Scientist: The starting design is an 85-residue minibinder against a DUF2147 domain-containing protein from Rhodobacterales.

The target sequence is: MNKLFVGAVALMIAGPAFANEPYGIWRTITDDTGAHLLVDIHPCQNAEEKLCSTVTEVVNSDNPAAQELIGRAIFWDMEIVEENRWENGTVYDVLTDTNYDARVTLGKTAIRVEGCVSGFCDGQNWKRPE

The starting binder sequence is: DIEYVERYLEENRDTLSDSEIAVVEAAIPLLELIEEKGAPSDFEDDAMKLFKFFIRARIIRGGGSSSEFNKKIIKAFLDIAEELQ

Predicted starting complex, target first:
């Protein structure tokens, strides 16, 4: 009777498109040279309840200085303060070679990684690779 | 490190917009006030980190930081100055 009802049963509801956990590989914003990082978000080695991150790959760059980022922490010692929100850790900004108080927020399609100074926060949205 | 900010102004004057110049000109008197008051180093550290946010915004955007972002940075400088007094 209703032909539209068959298509709505929806193969799509349980798709892997939702990034509902922080762990694993994320990609940073592509810079003006076309390069970006892959960063692994993982439990901190010395405090498994805390969130850490480590650069695992530099994509689309021949720059030796960029390759030296592999193995470096981007944010670390993050504490969960509410569902999908981490604070009280540190984030390193490669562009200005500066550490900031960190704020990390897990959304449906991205994880927002921010540095904070005196309550002012700014940062980037990282996405799952492909 | 007021000398860093003053040098940044001199080296970038030709490429800074009016609103970006306003950021630099707000940072300088705050750093002077911090030194004059002999404030804890956290005040200077915060002021310099905010200035680095401004620098970062200029790099990421490729054509300079936006007037709205610059106003937020200036407000953050003023909030530090208010806390200091």
């Amino acid at each position: 009777m209703n032909k539209l009802f068959v298509g709505a049963v929806a193969l799509m509801i349980a798709g892997p498109a939702f990034a509902n956990e922080p762990y694993g590989i994320w990609r940073t914003i592509t810079d003006d040279t076309g390069a970006h990082l892959l960063v692994d978000i993982h439990p901190c080695q010395n405090a498994e309840e805390k969130l850490c991150s480590t650069v695992t790959e530099v994509v689309n760059s021949d720059n030796p200085a960029a390759q030296e980022l592999i193995g470096r922490a981007i944010f670390w010692d993050m504490e969960i303060v509410e569902e999908n929100r981490w604070e009280n850790g540190t984030v390193y900004d490669v562009l200005t070679d500066t550490n900031y108080d960190a704020r990390v927020t897990l959304g449906k399609t991205a994880i927002r990684v921010e540095g904070c100074v005196s309550g002012f926060c700014d940062g980037q949205n990282w996405k799952r690779p492909e | 490190d007021i000398e860093y900010v003053e040098r940044y102004l001199e080296e970038n004057r030709d490429t800074l917009s009016d609103s970006e110049i306003a950021v630099v000109e707000a940072a300088i008197p705050l750093l002077e006030l911090i030194e004059e008051k002999g404030a804890p180093s956290d005040f200077e550290d915060d002021a310099m980190k905010l200035f680095k946010f401004f620098i970062r915004a200029r790099i990421i955007r490729g054509g300079g930081s936006s007037s709205e972002f610059n106003k937020k940075i200036i407000k953050a400088f003023l909030d530090i100055a208010e806390e200091l007094q």

How does the binder sit?

Colleague: It leans on the target's strands and loops with helices 3 and 4. In helix 3, Phe53 lies among target Tyr100, Gly115, Val117 and Phe120, while Arg56 forms salt bridges with target Asp93 and Asp122. Helix 4 covers target Phe120. All structures here are predicted, and each effect comes from comparing computed interfaces rather than from measurement. Each variant is built on, and judged against, the best design so far, called the template.

Scientist: What does p.Phe53Pro do to that cluster around target Tyr100 and Phe120?

Colleague: It is predicted to be highly deleterious, and no reliable binding pose emerges. Proline removes the aromatic ring and cannot donate a backbone hydrogen bond, so it probably disturbs helix 3 as well as the contact surface.

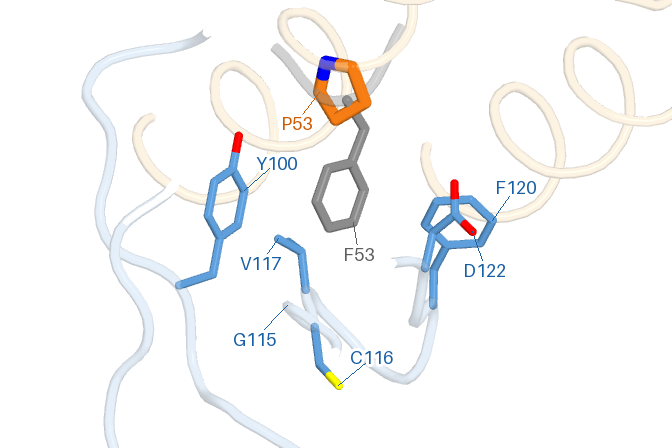
The p.Phe53Pro site, with the old side chain gray, the new one orange, and target residues including Tyr100, Val117 and Phe120 blue. In every panel, a dashed line is a polar contact in that particular model; some don't hold up in repeat predictions, and the text doesn't count them.

Scientist: Binder Lys49 hydrogen-bonds to the backbone of target Asn99 and rests against Tyr100 and Val117. What about p.Lys49Phe?

Colleague: That variant is expected to be a much weaker binder. The ring meets target Tyr100 and Gly115 through Val117, but cannot make the hydrogen bond. The pose shifts, and binder Asp46 loses its bond to target Ser118, suggesting that lysine helps position the helix.

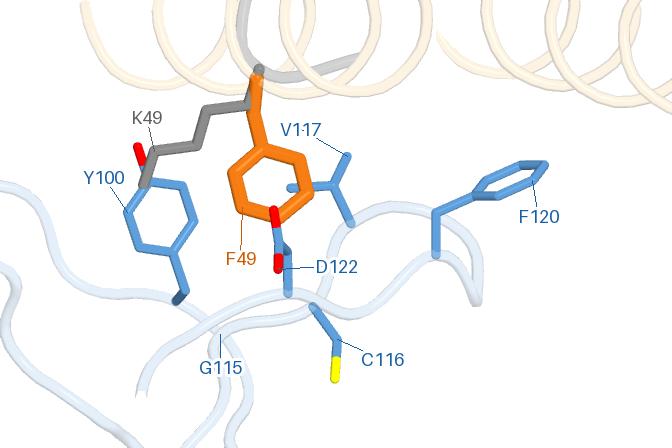
The p.Lys49Phe edit near target Tyr100 and Val117, with the old binder laid onto the new pose.

Scientist: Binder Lys52 touches target Thr96, and binder Phe69 lies against target Phe120 and Asp122. How does p.Lys52Ile with p.Phe69Asn fare?

Colleague: The pair is predicted to impair binding. Ile52 still reaches Thr96, but Asn69 only grazes the ring's former partners. Lost aromatic packing is a plausible cause, though the edits aren't separated.

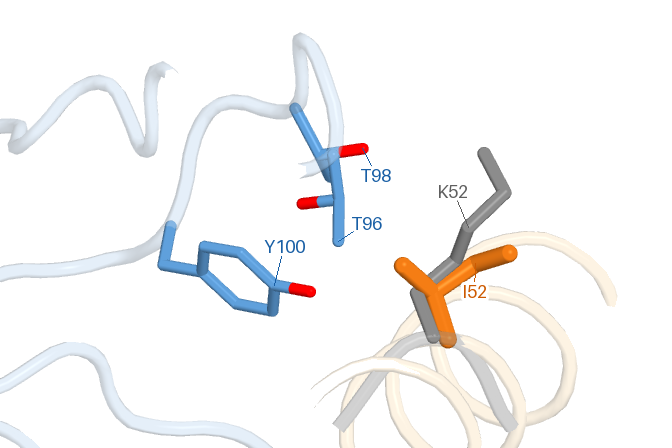
The p.Lys52Ile edit beside target Thr96, Thr98 and Tyr100.

Scientist: Suppose p.Phe53Trp enlarges the ring between target Tyr100, Val117 and Phe120?

Colleague: The predicted effect is negative. Tryptophan trades target Val117 for Asp122, and binder Lys49 loses contact with target Tyr100. The larger ring may crowd this site.

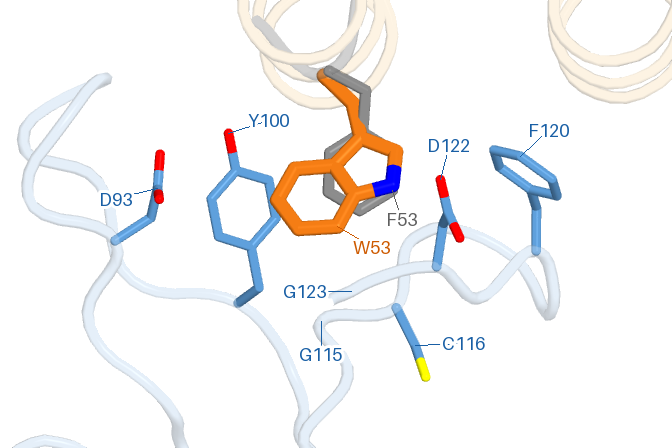
The p.Phe53Trp edit among target Tyr100, Phe120 and Asp122.

Scientist: And p.Lys52Phe, where the lysine meets target Thr96?

Colleague: It is predicted to be neutral, so the template stays. Phenylalanine touches target Thr98 as well as Thr96, but the added contact apparently brings no net gain.

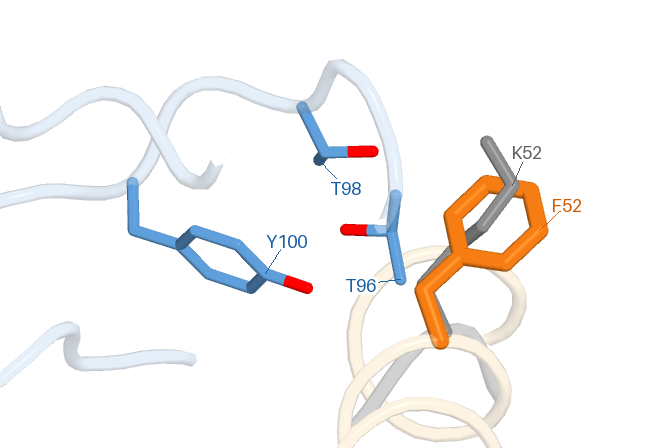
The p.Lys52Phe edit with target Thr96, Thr98 and Tyr100.

Scientist: Binder Ile59 contacts target Leu95. What if p.Ile59Val comes with p.Phe69Asp, replacing the ring over target Phe120 and Asp122?

Colleague: Together they are predicted to be harmful. The shorter Val59 has no lasting target contact, and Asp69 puts a negative charge near target Asp122. Lost packing, repulsion or both could be responsible.

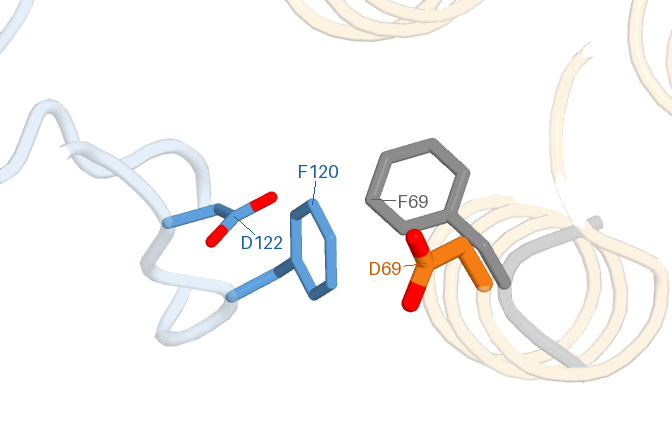
The p.Phe69Asp edit next to target Phe120 and Asp122.

Scientist: Binder Ile60 also contacts target Leu95, while binder Ile80 skims target Ser118. What comes of p.Ile60Glu with p.Ile80Leu?

Colleague: The combination is predicted to be harmless, without a gain, and isn't kept. Glu60 touches target Ile29 and Leu95 and hydrogen-bonds to Gln124, while Leu80 stays marginal. The cost of taking glutamate out of water may offset its new bond.

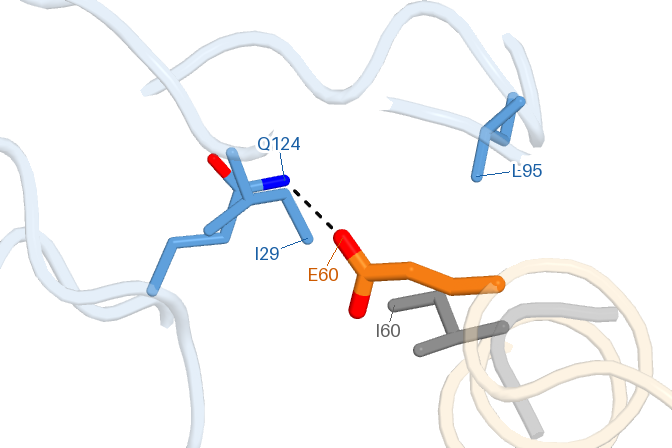
The p.Ile60Glu edit with target Ile29, Leu95 and Gln124.

Scientist: How about p.Lys52Glu with p.Lys72Arg? Those lysines lie against target Thr96 and Phe120, respectively.

Colleague: This variant is expected to be a weaker binder. Glu52 only brushes target Thr96 and Tyr100, whereas Arg72 keeps Phe120 and adds a hydrogen bond to the backbone of target Cys121. That makes position 52 the likelier cause, without proving it.

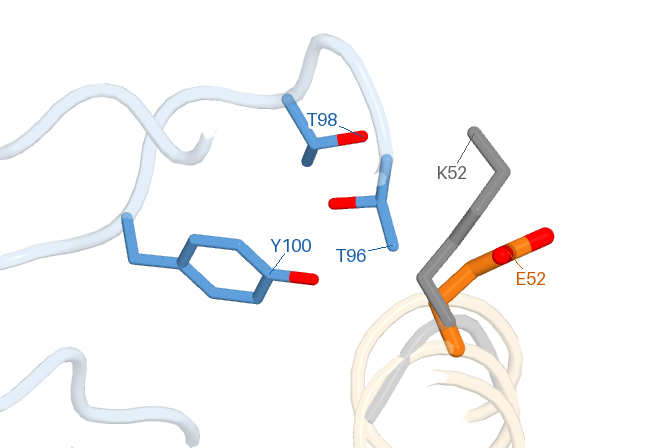
The p.Lys52Glu edit near target Thr96, Thr98 and Tyr100.

Scientist: Binder Ala57, in helix 3, has no consistent partner, and binder Ile73 touches target Phe120. What do p.Ala57Arg and p.Ile73Val do?

Colleague: They are predicted to improve binding, and both enter the template. Arg57 forms a salt bridge with target Asp122, while Val73 retains Phe120. Extra charge pairing is the likely benefit, although neither edit appears alone.

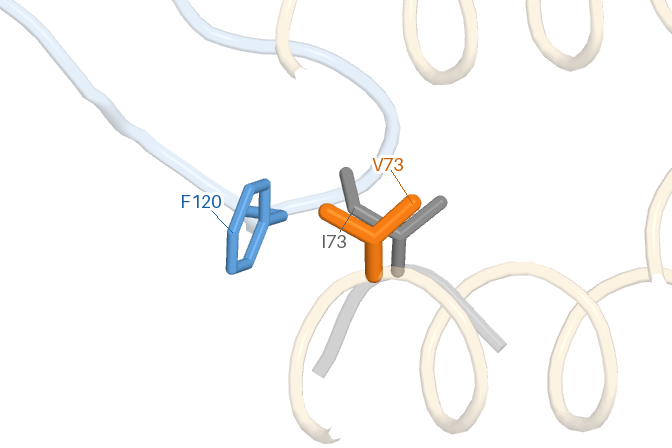
The p.Ile73Val edit beside target Phe120.

Scientist: In this template, binder Phe53 spans target Tyr100, Gly115 through Val117, Phe120 and Asp122, and binder Ile60 touches target Ile29. What about p.Phe53Ile with p.Ile60Glu?

Colleague: The predicted effect is positive, and both are carried forward. Ile53 makes a smaller footprint, on target Tyr100 and Phe120, and Glu60 keeps Ile29 while hydrogen-bonding to target Gln124. Binder Ala76 now reaches Phe120, though binder Lys49 and Leu50 leave target Val117. Perhaps the smaller side chain lets the helices settle more snugly, but the new bond could also contribute.

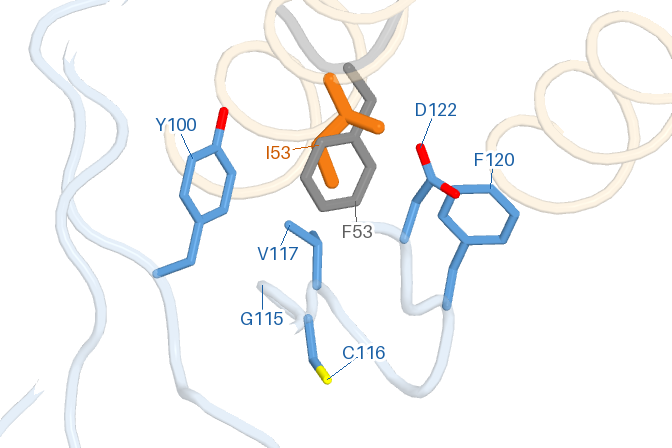
The p.Phe53Ile edit among target Tyr100, Val117 and Phe120.

Scientist: Binder Ile21, in helix 2, makes no sustained target contact. What happens with p.Ile21Arg?

Colleague: It is predicted to be beneficial and joins the template. Arg21 has no regular partner on the target either, and binder Val73 loosens from target Phe120. The contacts don't explain this gain.

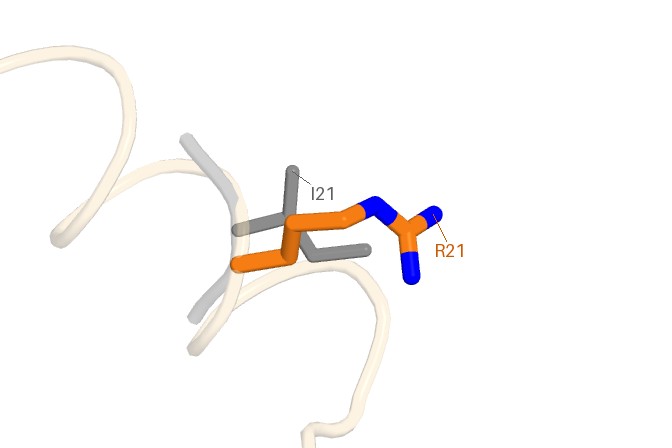
The p.Ile21Arg edit, with no target residue close enough to draw.

Scientist: Binder Tyr4, in helix 1, is off the interface, and binder Lys72 now just grazes target Phe120. What of p.Tyr4Phe with p.Lys72Arg?

Colleague: The predicted effect is neutral, and neither is retained. Phe4 remains out of contact. Arg72 lies more fully against Phe120, apparently to little purpose.

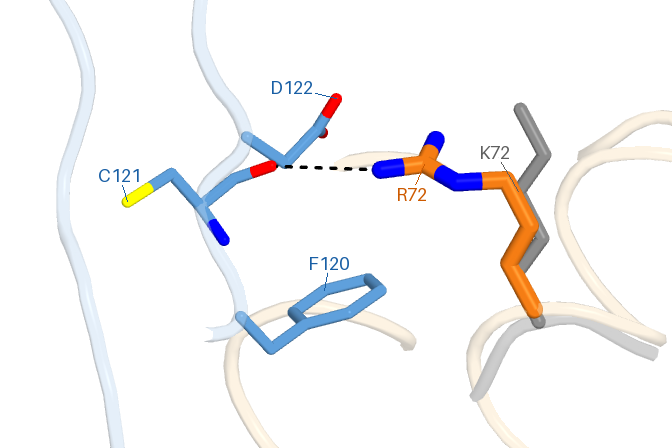
The p.Lys72Arg edit with target Phe120, Cys121 and Asp122.

Scientist: Binder Lys52 now rests on target Thr96 and Thr98. How does p.Lys52Leu compare?

Colleague: It is predicted to impair binding severely. Leucine keeps both threonines, but the backbone at binder Lys49 and Ile53 loses its hydrogen bonds to target Tyr100, and binder Ile55 leaves Thr96. Since phenylalanine is tolerated in the starting design, the likely issue is how this template's helix seats, more than any strict need for charge.

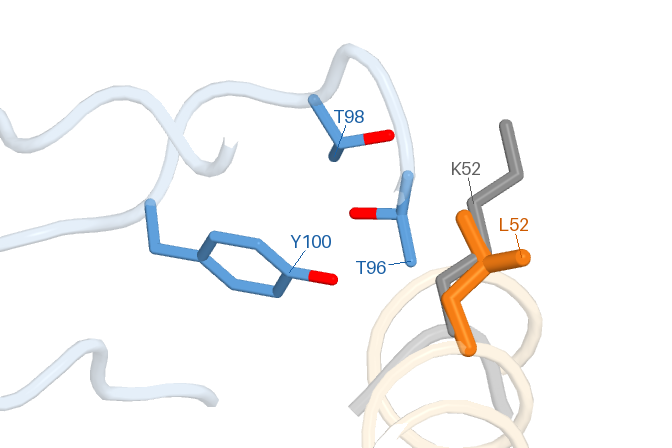
The p.Lys52Leu edit against target Thr96, Thr98 and Tyr100.

Scientist: Binder Arg61, in the loop after helix 3, leans on target Ile29. What does p.Arg61Val do?

Colleague: The edit is predicted to be deleterious. Valine makes only glancing contact with target Ile29, Thr30 and Asp32, so it is probably too short to cover that loop.

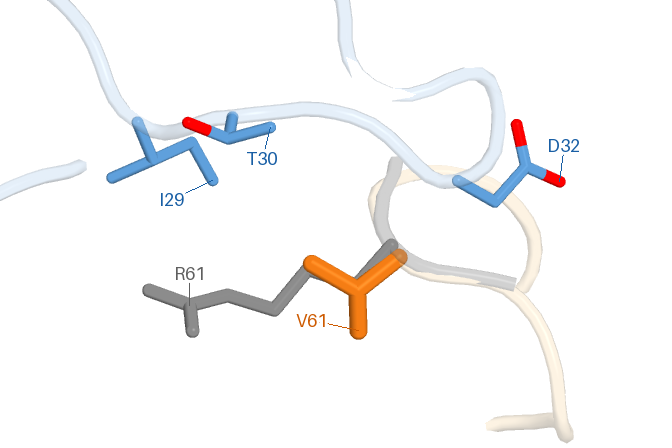
The p.Arg61Val edit near target Ile29, Thr30 and Asp32.

Scientist: What if p.Ser19Ala, at a helix 2 position with no stable target contact, accompanies p.Lys52Leu at target Thr96 and Thr98?

Colleague: The predicted effect is strongly negative. Ala19 stays off the interface, and Leu52 holds only Thr96. The binder's backbone bonds to target Tyr100 disappear again, and the leucine's effect alone seems enough to explain the result.

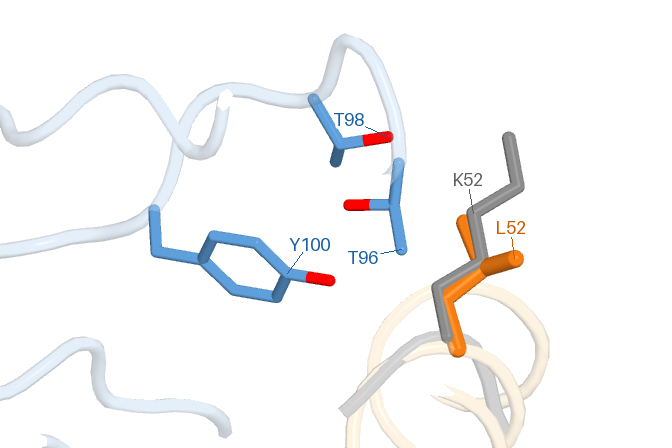
The p.Lys52Leu edit in this variant, with target Thr96, Thr98 and Tyr100.

Scientist: Binder Arg57 pairs with target Asp122, and binder Glu60 meets target Ile29 and Gln124. What follows from reverting both, with p.Arg57Ala and p.Glu60Ile?

Colleague: A weaker binder is expected. Ile60 keeps Ile29, but the Gln124 hydrogen bond and the Arg57 salt bridge are gone. Binder Arg61 leaves Ile29 to pair with Asp122, apparently without making up the loss. This supports the two polar residues jointly.

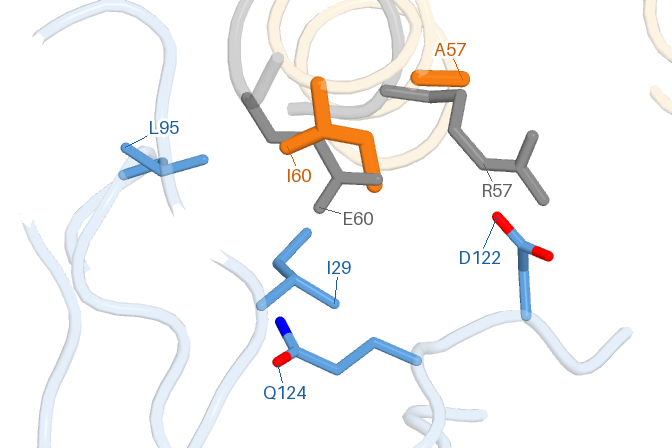
The p.Arg57Ala and p.Glu60Ile edits with target Ile29, Leu95, Asp122 and Gln124.

Scientist: Binder Leu50 and Ile53 both touch target Phe120, and Ile53 also engages target Tyr100. What about p.Leu50Lys with p.Ile53Lys?

Colleague: They are predicted to be very harmful, and the binder can no longer be placed with confidence. Burying charged groups against this hydrophobic patch is probably too costly, though each edit's share is unknown.

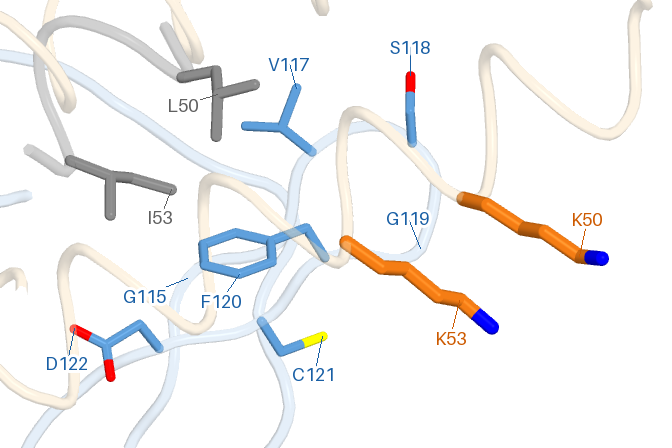
The p.Leu50Lys and p.Ile53Lys edits laid onto the earlier design's pose, near target Val117, Phe120 and Asp122.

Scientist: And p.Ile53Phe alone, restoring the ring where isoleucine meets target Tyr100 and Phe120?

Colleague: The reversion is predicted to impair binding. Phenylalanine adds contact with target Gly115 through Val117, but the backbone bond from position 53 to Tyr100 is lost, and binder Ala76 leaves Phe120. This isolates a preference for isoleucine in this template, probably because fit matters more here than breadth of contact.

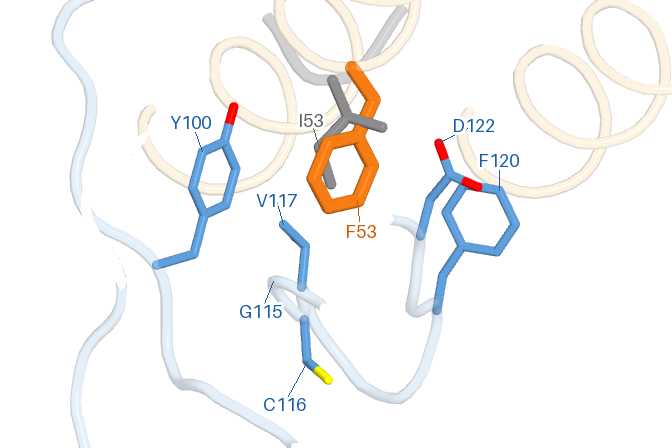
The p.Ile53Phe edit among target Tyr100, Cys116, Val117 and Phe120.

Scientist: Binder Lys72 and Val73 both sit at the fringe of target Phe120. How do p.Lys72Leu and p.Val73Leu fare?

Colleague: Their predicted effect is negative. Leu72 stays marginal and Leu73 meets Phe120, but binder Ile53 loses its backbone bond to target Tyr100. Binder Ile55 and Arg61 also part from target Thr96 and Ile29, respectively. Added bulk on helix 4 may unseat helix 3.

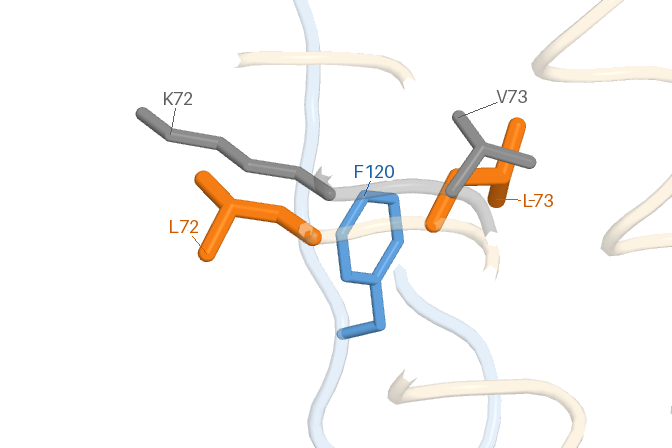
The p.Lys72Leu and p.Val73Leu edits beside target Phe120.

Scientist: Which design comes out best overall?

Colleague: The template carrying p.Ile21Arg, p.Phe53Ile, p.Ala57Arg, p.Ile60Glu and p.Ile73Val. It is expected to be a much stronger binder than the starting design, and its interface is predicted with confidence.

Its sequence is: DIEYVERYLEENRDTLSDSERAVVEAAIPLLELIEEKGAPSDFEDDAMKLFKIFIRRRIERGGGSSSEFNKKVIKAFLDIAEELQ

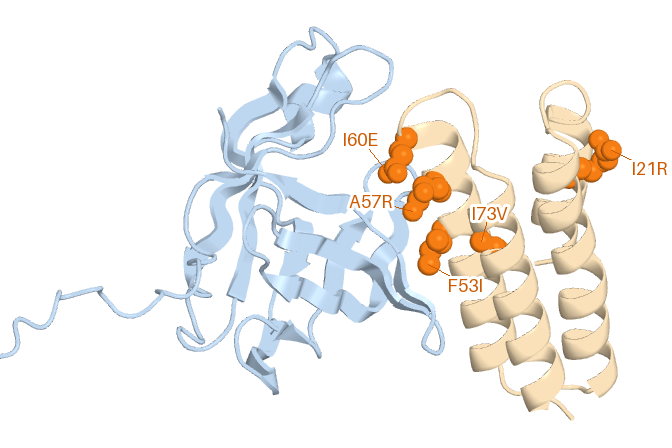
The whole final complex, with the target pale blue, the binder pale orange and side chains that differ from the start as orange spheres.

Scientist: So what does this target want from a binder?

Colleague: The predictions favor a helix seated closely against target Tyr100, with hydrophobic cover for target Phe120 from binder Leu50, Ile53, Phe69 and Ala76. At position 53, compact isoleucine is preferred to phenylalanine in the final setting.

Around that core they favor polar side chains. Binder Asp46 bonds to target Ser118, binder Lys49 to the backbone of target Asn99, and binder Glu60 to target Gln124. Arginines at 56 and 57 complement target Asp122. Long side chains also serve as packing, with binder Lys52 along target Thr96 and Thr98, and binder Arg61 over target Ile29. Arginine at binder position 21 is favored for no evident interface reason.

In the binder, they disfavor proline or tryptophan at 53, phenylalanine at 49, leucine at 52 and valine at 61. Paired edits also argue against lysines at 50 and 53, small polar residues at 69, and leucines at 72 and 73. A new local contact is seldom predicted to pay when helix 3 loses its hydrogen bonds to target Asn99 or Tyr100.